Substitutions in a helical minibinder designed against a Terrabacteria endonuclease

A phenylalanine at the very C terminus of the target, an endonuclease from the Terrabacteria group, was the most distinctive residue of the binding site. It ended a largely hydrophobic tail, which formed the site together with strand, helix and other loop residues.

Target sequence: MSFVYLLHFDQPIAPGKHTTQHYIGYANDLAARLQEHECGRGARLTQVARARGIGWVVARLWHGDRGLERRLKNRKEAPDLCPICGRALLVRYADEIPAVDIERHVMPF

Starting binder sequence, 91 residues: DGWKSYYKVIFLNMLKWLRAAGKLTPKIKAKLLRVVSKLIKVGEEARKAKKAGDMKKFKKLAKEFEELADKVEKMDAEAMEAYREAQKAAQ

Backbone model:
């Protein structure tokens, strides 16, 4: 069972040039991978965020594989997926994105 | 087990939402832990019942799991809304 996740940073990572405020990642063991990010052993973007004192939350989760991660990253529209940025609430209500498998519940069976 | 990891992350994330919103208390933390812990326990019992072939027990526990998962989803959405409101007030 694997997950794709969207991190929302408390503020933009690259001040002055870009509004990058999200990270899309993949994990087989979600808790372990997120702990790697928290400990500074995660992705370059989360390492940069830590170095700048920028926190984050897991804003969205999908039950999916690396194909889903790749499709979501290739969209280049992470703010449109994020419920914290406000646009994801509108997308959620009209959320029939064909390339995204969105599950409400993760079942043990 | 990926499903347990998922709900543990949801629990920890709810704490982050509420702490950032200034609304996390020991009483609220205990309530969240109790609900998520029960969800995990019911999920484990449902898996055991399915493996044992006890389909009546499995169906009952699966329904209870879904009800608890609905409750956790609602609590997470409420925590996220509290965080969003706190972020707007800081702007």
């Amino acid at each position: 069972m694997s997950f794709v996740y969207l991190l929302h940073f408390d503020q933009p990572i690259a001040p002055g040039k870009h509004t990058t405020q999200h990270y899309i990642g993949y994990a087989n063991d979600l808790a372990a991978r997120l702990q790697e990010h928290e400990c500074g052993r995660g992705a370059r973007l989360t390492q940069v965020a830590r170095a700048r004192g920028i926190g984050w939350v897991v804003a969205r989760l999908w039950h999916g594989d690396r194909g889903l991660e790749r499709r979501l990253k290739n969209r280049k529209e992470a703010p449109d997926l994020c419920p914290i940025c406000g646009r994801a609430l509108l997308v959620r209500y009209a959320d029939e994105i064909p390339a995204v498998d969105i599950e409400r519940h993760v079942m043990p069976f | 087990d990926g499903w347990k990891s998922y709900y543990k992350v949801i629990f920890l994330n709810m704490l982050k939402w509420l702490r950032a919103a200034g609304k996390l208390t020991p009483k609220i933390k205990a309530k969240l832990l109790r609900v998520v812990s029960k969800l995990i326990k019911v999920g484990e019992e449902a898996r055991k019942a399915k493996k044992a072939g006890d389909m009546k027990k499995f169906k009952k526990l699966a329904k209870e799991f879904e009800e608890l998962a609905d409750k956790v989803e609602k609590m997470d959405a409420e925590a996220m809304e509290a965080y969003r409101e706190a972020q707007k007030a800081a702007q």

All structures were modeled rather than measured, so every effect on binding is a prediction. Initially, binder helix 1 ran from the target tail across the helix bearing A31 and E38 to the strand bearing V57 and V58. Binder helices 2 and 3 held the tail, and the far end of helix 3 reached target D10 and I84. Each round applied one or two substitutions to the best binder so far, termed the reference, and only improvements were carried forward.

In round 1, the predicted effect of R47A on binding was neutral. Binder R47, in helix 2, had rested against target P108 and hydrogen-bonded to its backbone, whereas alanine scarcely reached it. Binder S5 also lost its hydrogen bond to target D29. The arginine contacts appeared dispensable, but the reference stayed unchanged.

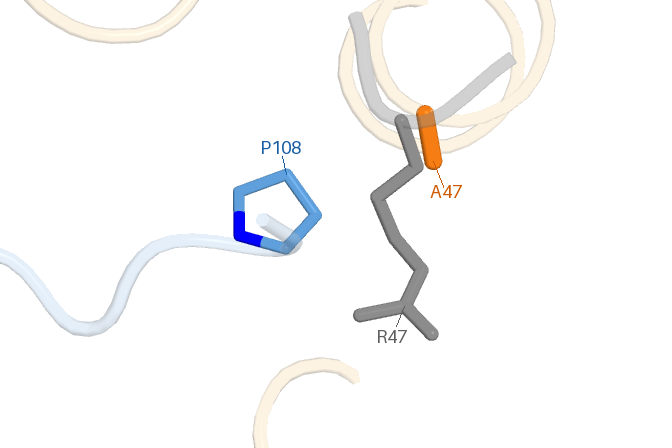
R47A is shown near target P108, with the old side chain in gray, the new one in orange and the target residue in blue. Dashes in these pictures mark polar contacts in a single prediction; the text counts only contacts that most of the models share.

Applied to the reference in round 2, I10L+W17M strongly favored predicted binding. In helix 1, L10 only grazed target L61, as isoleucine had. W17 had covered target V57, A59 and I84, of which methionine kept only V57. In helix 3, binder M80 gained target A59 and binder Y83 gained target V57, while binder R84 lost its hydrogen bond to the target P83 backbone. A slimmer residue 17 may have let helix 3 settle against the strand, although neither substitution was tested alone. This design became the reference.

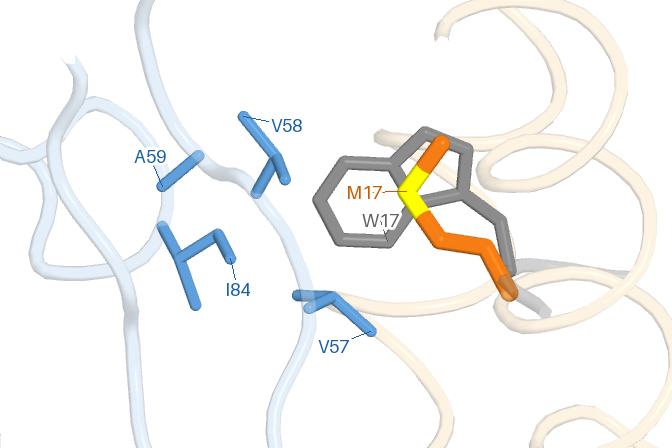
W17M is shown with target V57, V58, A59 and I84.

Round 3 changed the binder by W3Y+S5L, and a large predicted impairment followed. Near the start of helix 1, Y3 retained target P108 and added V106. Binder S5 had hydrogen-bonded to target D29 and the backbone of L30 and A31, whereas leucine merely brushed D29. Loss of this polar anchor was the likelier cause, though the pair was not separated.

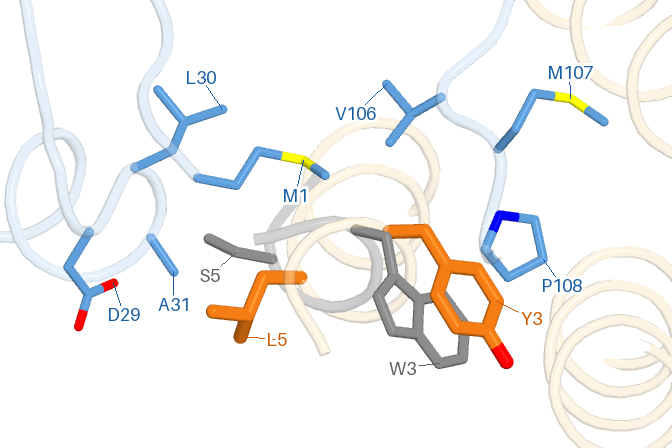
W3Y+S5L is shown with target residues including D29, L30, A31, V106 and P108.

In round 4, the computed effect of R84H on binding was detrimental. At this position late in helix 3, both arginine and histidine lay against target I84 and hydrogen-bonded to its backbone. The contacts did not explain the decline.

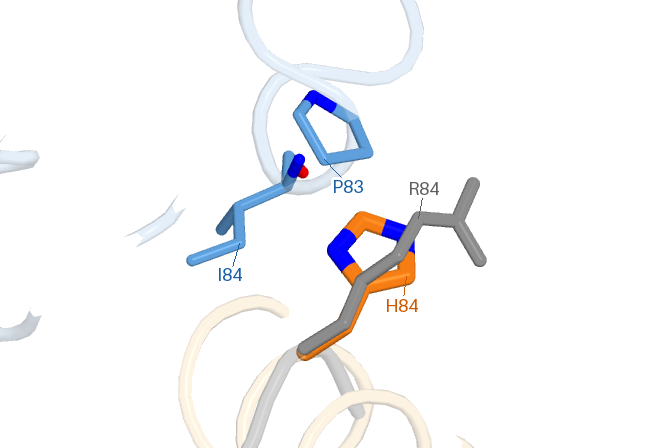
R84H is shown beside target P83 and I84.

Applied in round 5, E73L+Y83L disfavored modeled binding. Both positions lay in helix 3. L73 touched target R104 and H105 but could not keep the glutamate's hydrogen bond to H105. Binder Y83 had fitted against target H8, V57 and I84 and hydrogen-bonded to D10, and leucine retained only V57. Each substitution removed a polar interaction, so either could have contributed.

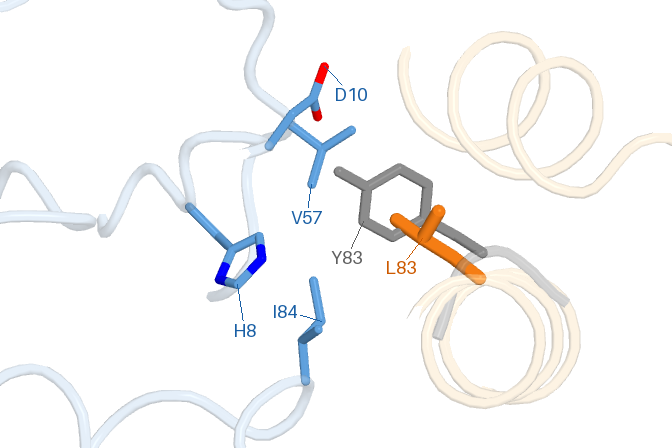
Y83L is shown with target H8, D10, V57 and I84.

Round 6 introduced E66D, with no net effect on predicted binding. Binder E66, in helix 3, had leaned on target M107, while the shorter aspartate formed a salt bridge with target R104 instead. The two interactions may have been of similar worth, and the reference kept E66.

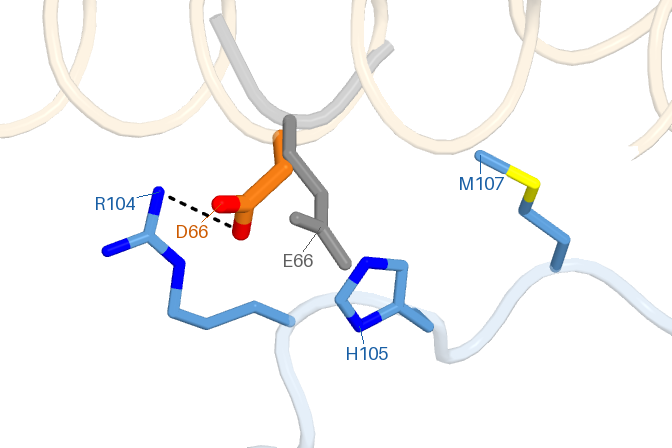
E66D is shown with target R104, H105 and M107.

In round 7, the predicted effect of Y83N on binding was strongly detrimental. Asparagine made only glancing contact with target I84 and lost the tyrosine's interactions with H8, V57 and D10. Binder Y6 also lost contact with target I102. Although able to form hydrogen bonds, asparagine was probably too short to span this patch.

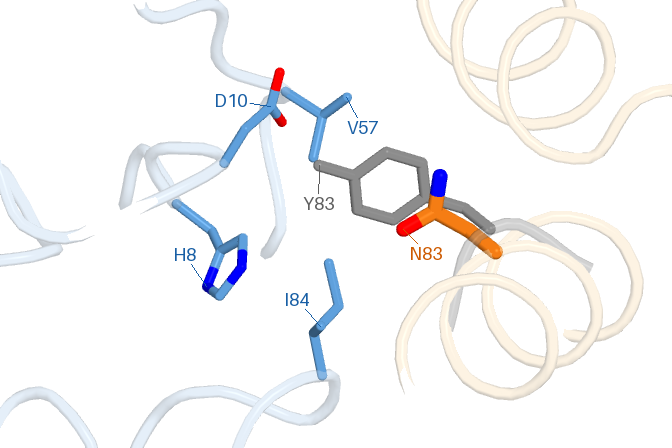
Y83N is shown with target H8, D10, V57 and I84.

Applied to the reference in round 8, M80Y was predicted to be binding-neutral. Tyrosine preserved the contacts of this helix 3 methionine with target A59 and I84, added P83 and hydrogen-bonded to the I84 backbone. The position seemed to have room for a ring, but the extra contacts brought no evident benefit, and M80 was retained.

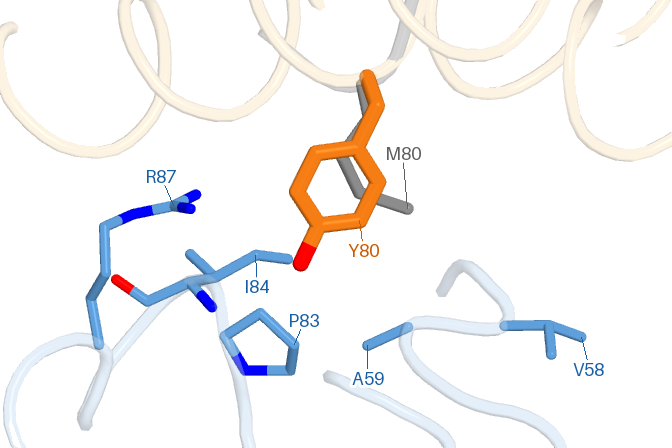
M80Y is shown with target residues including A59, P83 and I84.

Round 9 changed the binder by N13S+R47F, and computed binding was impaired. In helix 1, serine kept the hydrogen bond of N13 to the target V58 backbone but no longer nestled against that residue. F47 lost the arginine's bond to the target P108 backbone and only skimmed P108 and F109. Because R47A had been tolerated, suspicion fell on N13S, although a bulky phenylalanine could have carried its own cost.

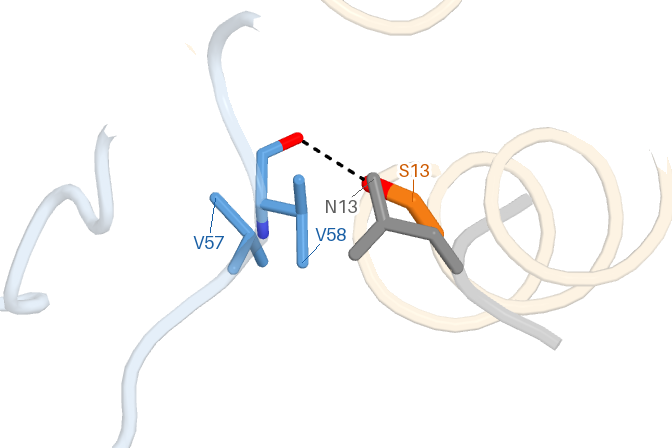
N13S is shown beside target V57 and V58.

In round 10, the modeled effect of S5F on binding was strongly detrimental. Phenylalanine lay against target A31 but made none of the serine's hydrogen bonds to D29, L30 and A31. Serine is well suited to engaging exposed backbone at the start of a helix. Together with round 3, this suggested that hydrophobic bulk could not replace its hydroxyl.

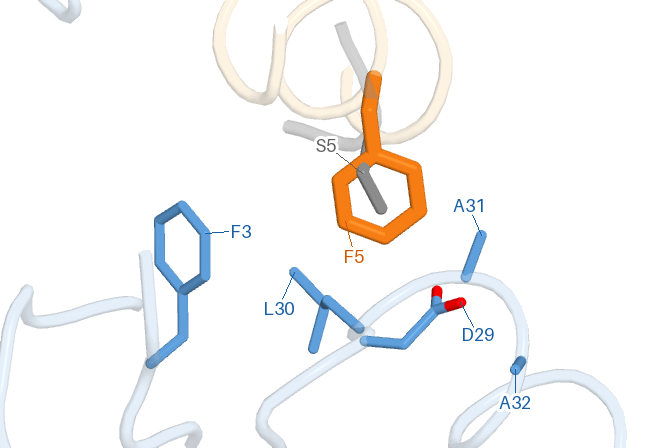
S5F is shown with target F3, D29, L30, A31 and A32.

Applied in round 11, Y6F+L10V was neutral for predicted binding. In helix 1, F6 kept the tyrosine's contacts with target F3, L61 and V106 and exchanged I102 for R104. Binder V10, like leucine, hardly met target L61. Neither the hydroxyl at position 6 nor the larger side chain at position 10 appeared essential, and the pair was not adopted.

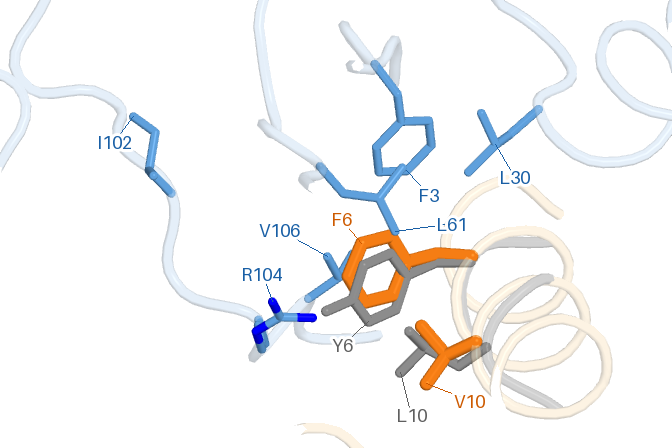
Y6F+L10V is shown with target residues including F3, L61, I102, R104 and V106.

Round 12 introduced Y83W, and what followed was a large impairment of predicted binding. Tryptophan still met target H8 and I84 but lost V57 and the hydrogen bond to D10, and binder Y6 again parted from target I102. An aromatic ring alone thus seemed insufficient without the shape and terminal hydroxyl of tyrosine.

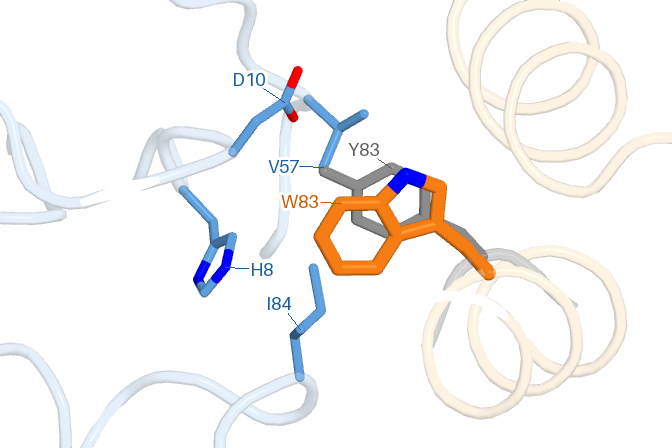
Y83W is shown with target H8, D10, V57 and I84.

In round 13, the predicted effect of E73K on binding was favorable. Lysine remained against target H105 but replaced the glutamate's hydrogen bond to that residue with one to the backbone of target R104. Binder Q87 also gained contact with target D10. Lysine plausibly suited the tail because its aliphatic stem could lie along the histidine while its amine reached a backbone carbonyl. The design, now carrying I10L+W17M+E73K, became the reference.

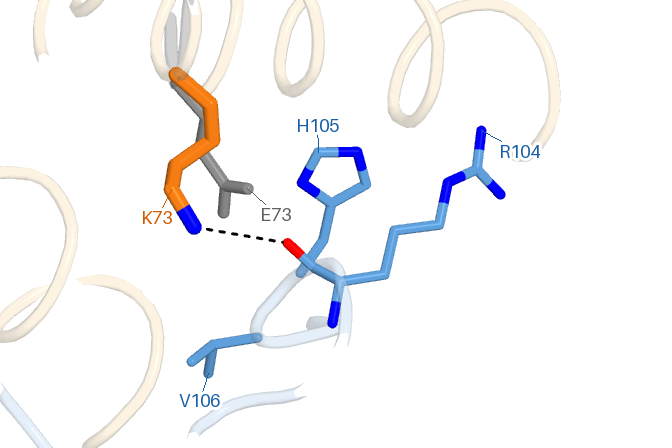
E73K is shown with target R104, H105 and V106.

Applied to this reference in round 14, D1M+M17Y disfavored computed binding. Binder position 1, in the N-terminal loop, had no persistent target contact with either side chain. Y17 kept target V57 and added a hydrogen bond to the V58 backbone. Binder K16 gained target V57, while binder Q87 lost target D10. The ring may have disturbed the seating of helix 3, but this round alone could not assign the cost.

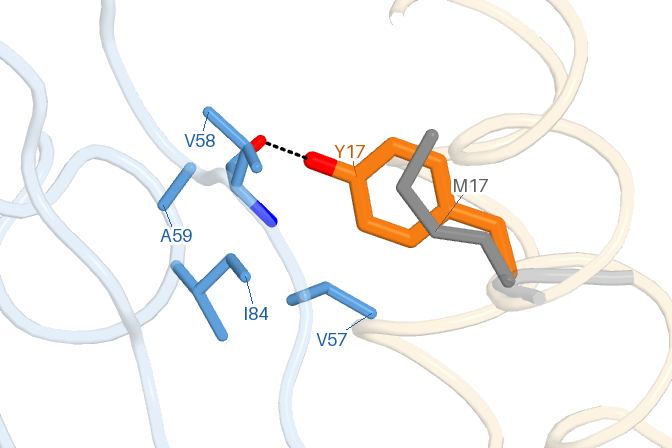
M17Y is shown with target V57, V58, A59 and I84.

Round 15 changed the binder by E66L+Y83H, and predicted binding was greatly impaired. L66 rested on target M107 as glutamate had. H83 kept only target V57, giving up H8, I84 and the hydrogen bond to D10, and binder Q87 also left target D10. The earlier substitutions at position 83 pointed to the loss of tyrosine, though E66L was not tested separately.

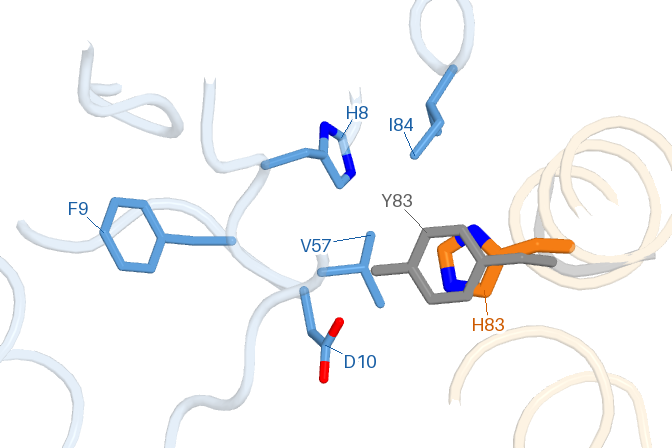
Y83H is shown with target H8, F9, D10, V57 and I84.

In round 16, the modeled effect of M17Y alone on binding was detrimental. Tyrosine again touched target V57 and bonded to the V58 backbone, and binder Q87 again lost target D10. M17Y was therefore sufficient for a decline like that of round 14, despite the added hydrogen bond. Read alongside round 2, this suggested that a flexible side chain fitted here better than a large ring.

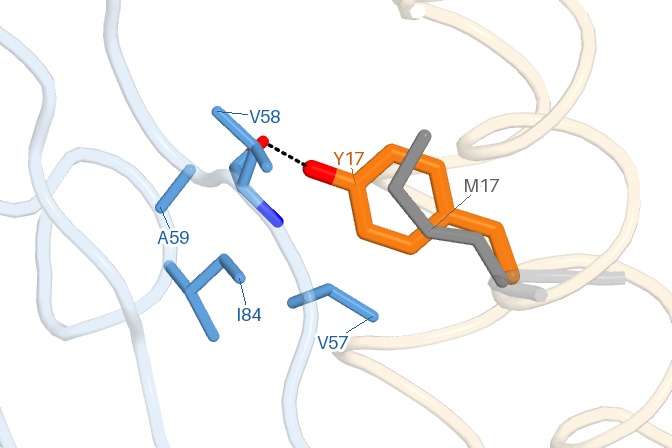
The single substitution M17Y is shown near target V57, V58, A59 and I84.

Applied in round 17, Y6Q disfavored predicted binding. Glutamine kept target F3 but lost L61 and V106. Neighboring binder Y7 lost both its packing and its backbone hydrogen bond with target V106, and binder A69 separated from target H105. Since phenylalanine had been tolerated at position 6, the ring probably served to fill this hydrophobic patch and steady the target tail.

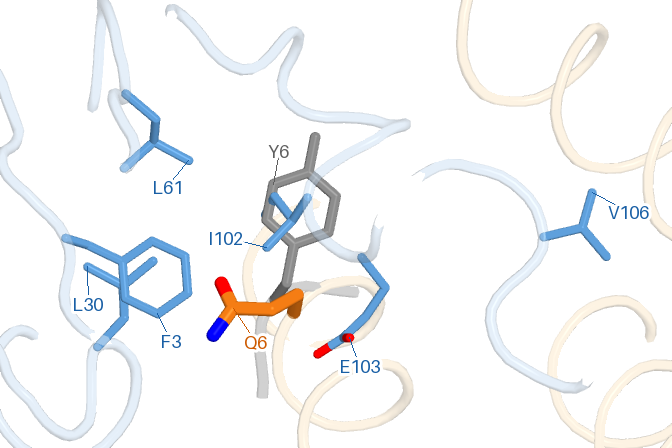
Y6Q is shown with target residues including F3, L61 and V106.

The best design overall carried I10L+W17M+E73K. It was predicted to bind far better than the starting binder, and its interface was modeled with confidence.

Final binder sequence: DGWKSYYKVLFLNMLKMLRAAGKLTPKIKAKLLRVVSKLIKVGEEARKAKKAGDMKKFKKLAKEFEELADKVKKMDAEAMEAYREAQKAAQ

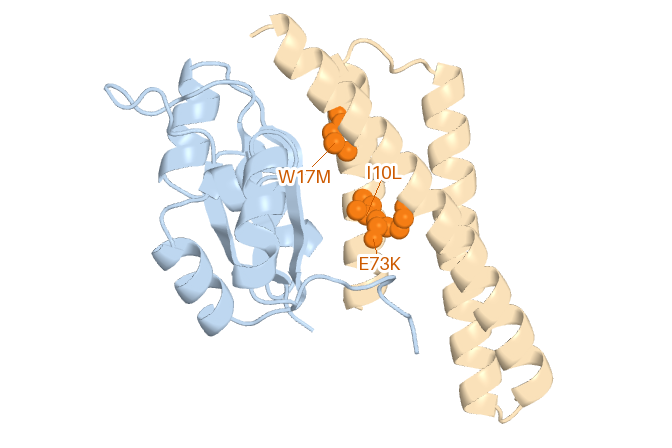
The whole final complex is shown with the target in pale blue, the binder in pale orange and the side chains that differ from the start as orange spheres.

Taken together, the predictions favored a binder anchored by S5 and Y83. Position 5 called for a small hydrogen-bonding residue beside target D29 and A31, and position 83 for a tyrosine spanning target H8, V57 and I84 while bonding to D10. They also favored an aromatic ring at binder position 6 against target F3, L61 and V106, a flexible methionine at 17 against target V57, and lysine at 73 beside target R104 and H105. Binder R84 was preferred to histidine, and less direct evidence supported keeping N13 against target V58. Binder A46, F58, A62 and F65 held the end of the target tail, M107 to F109, but were never varied, while positions 10, 47, 66 and 80 tolerated some change. The predictions argued against hydrophobic bulk at binder position 5, loss of the ring at 6, large aromatics at 17 and replacement of the tyrosine at 83.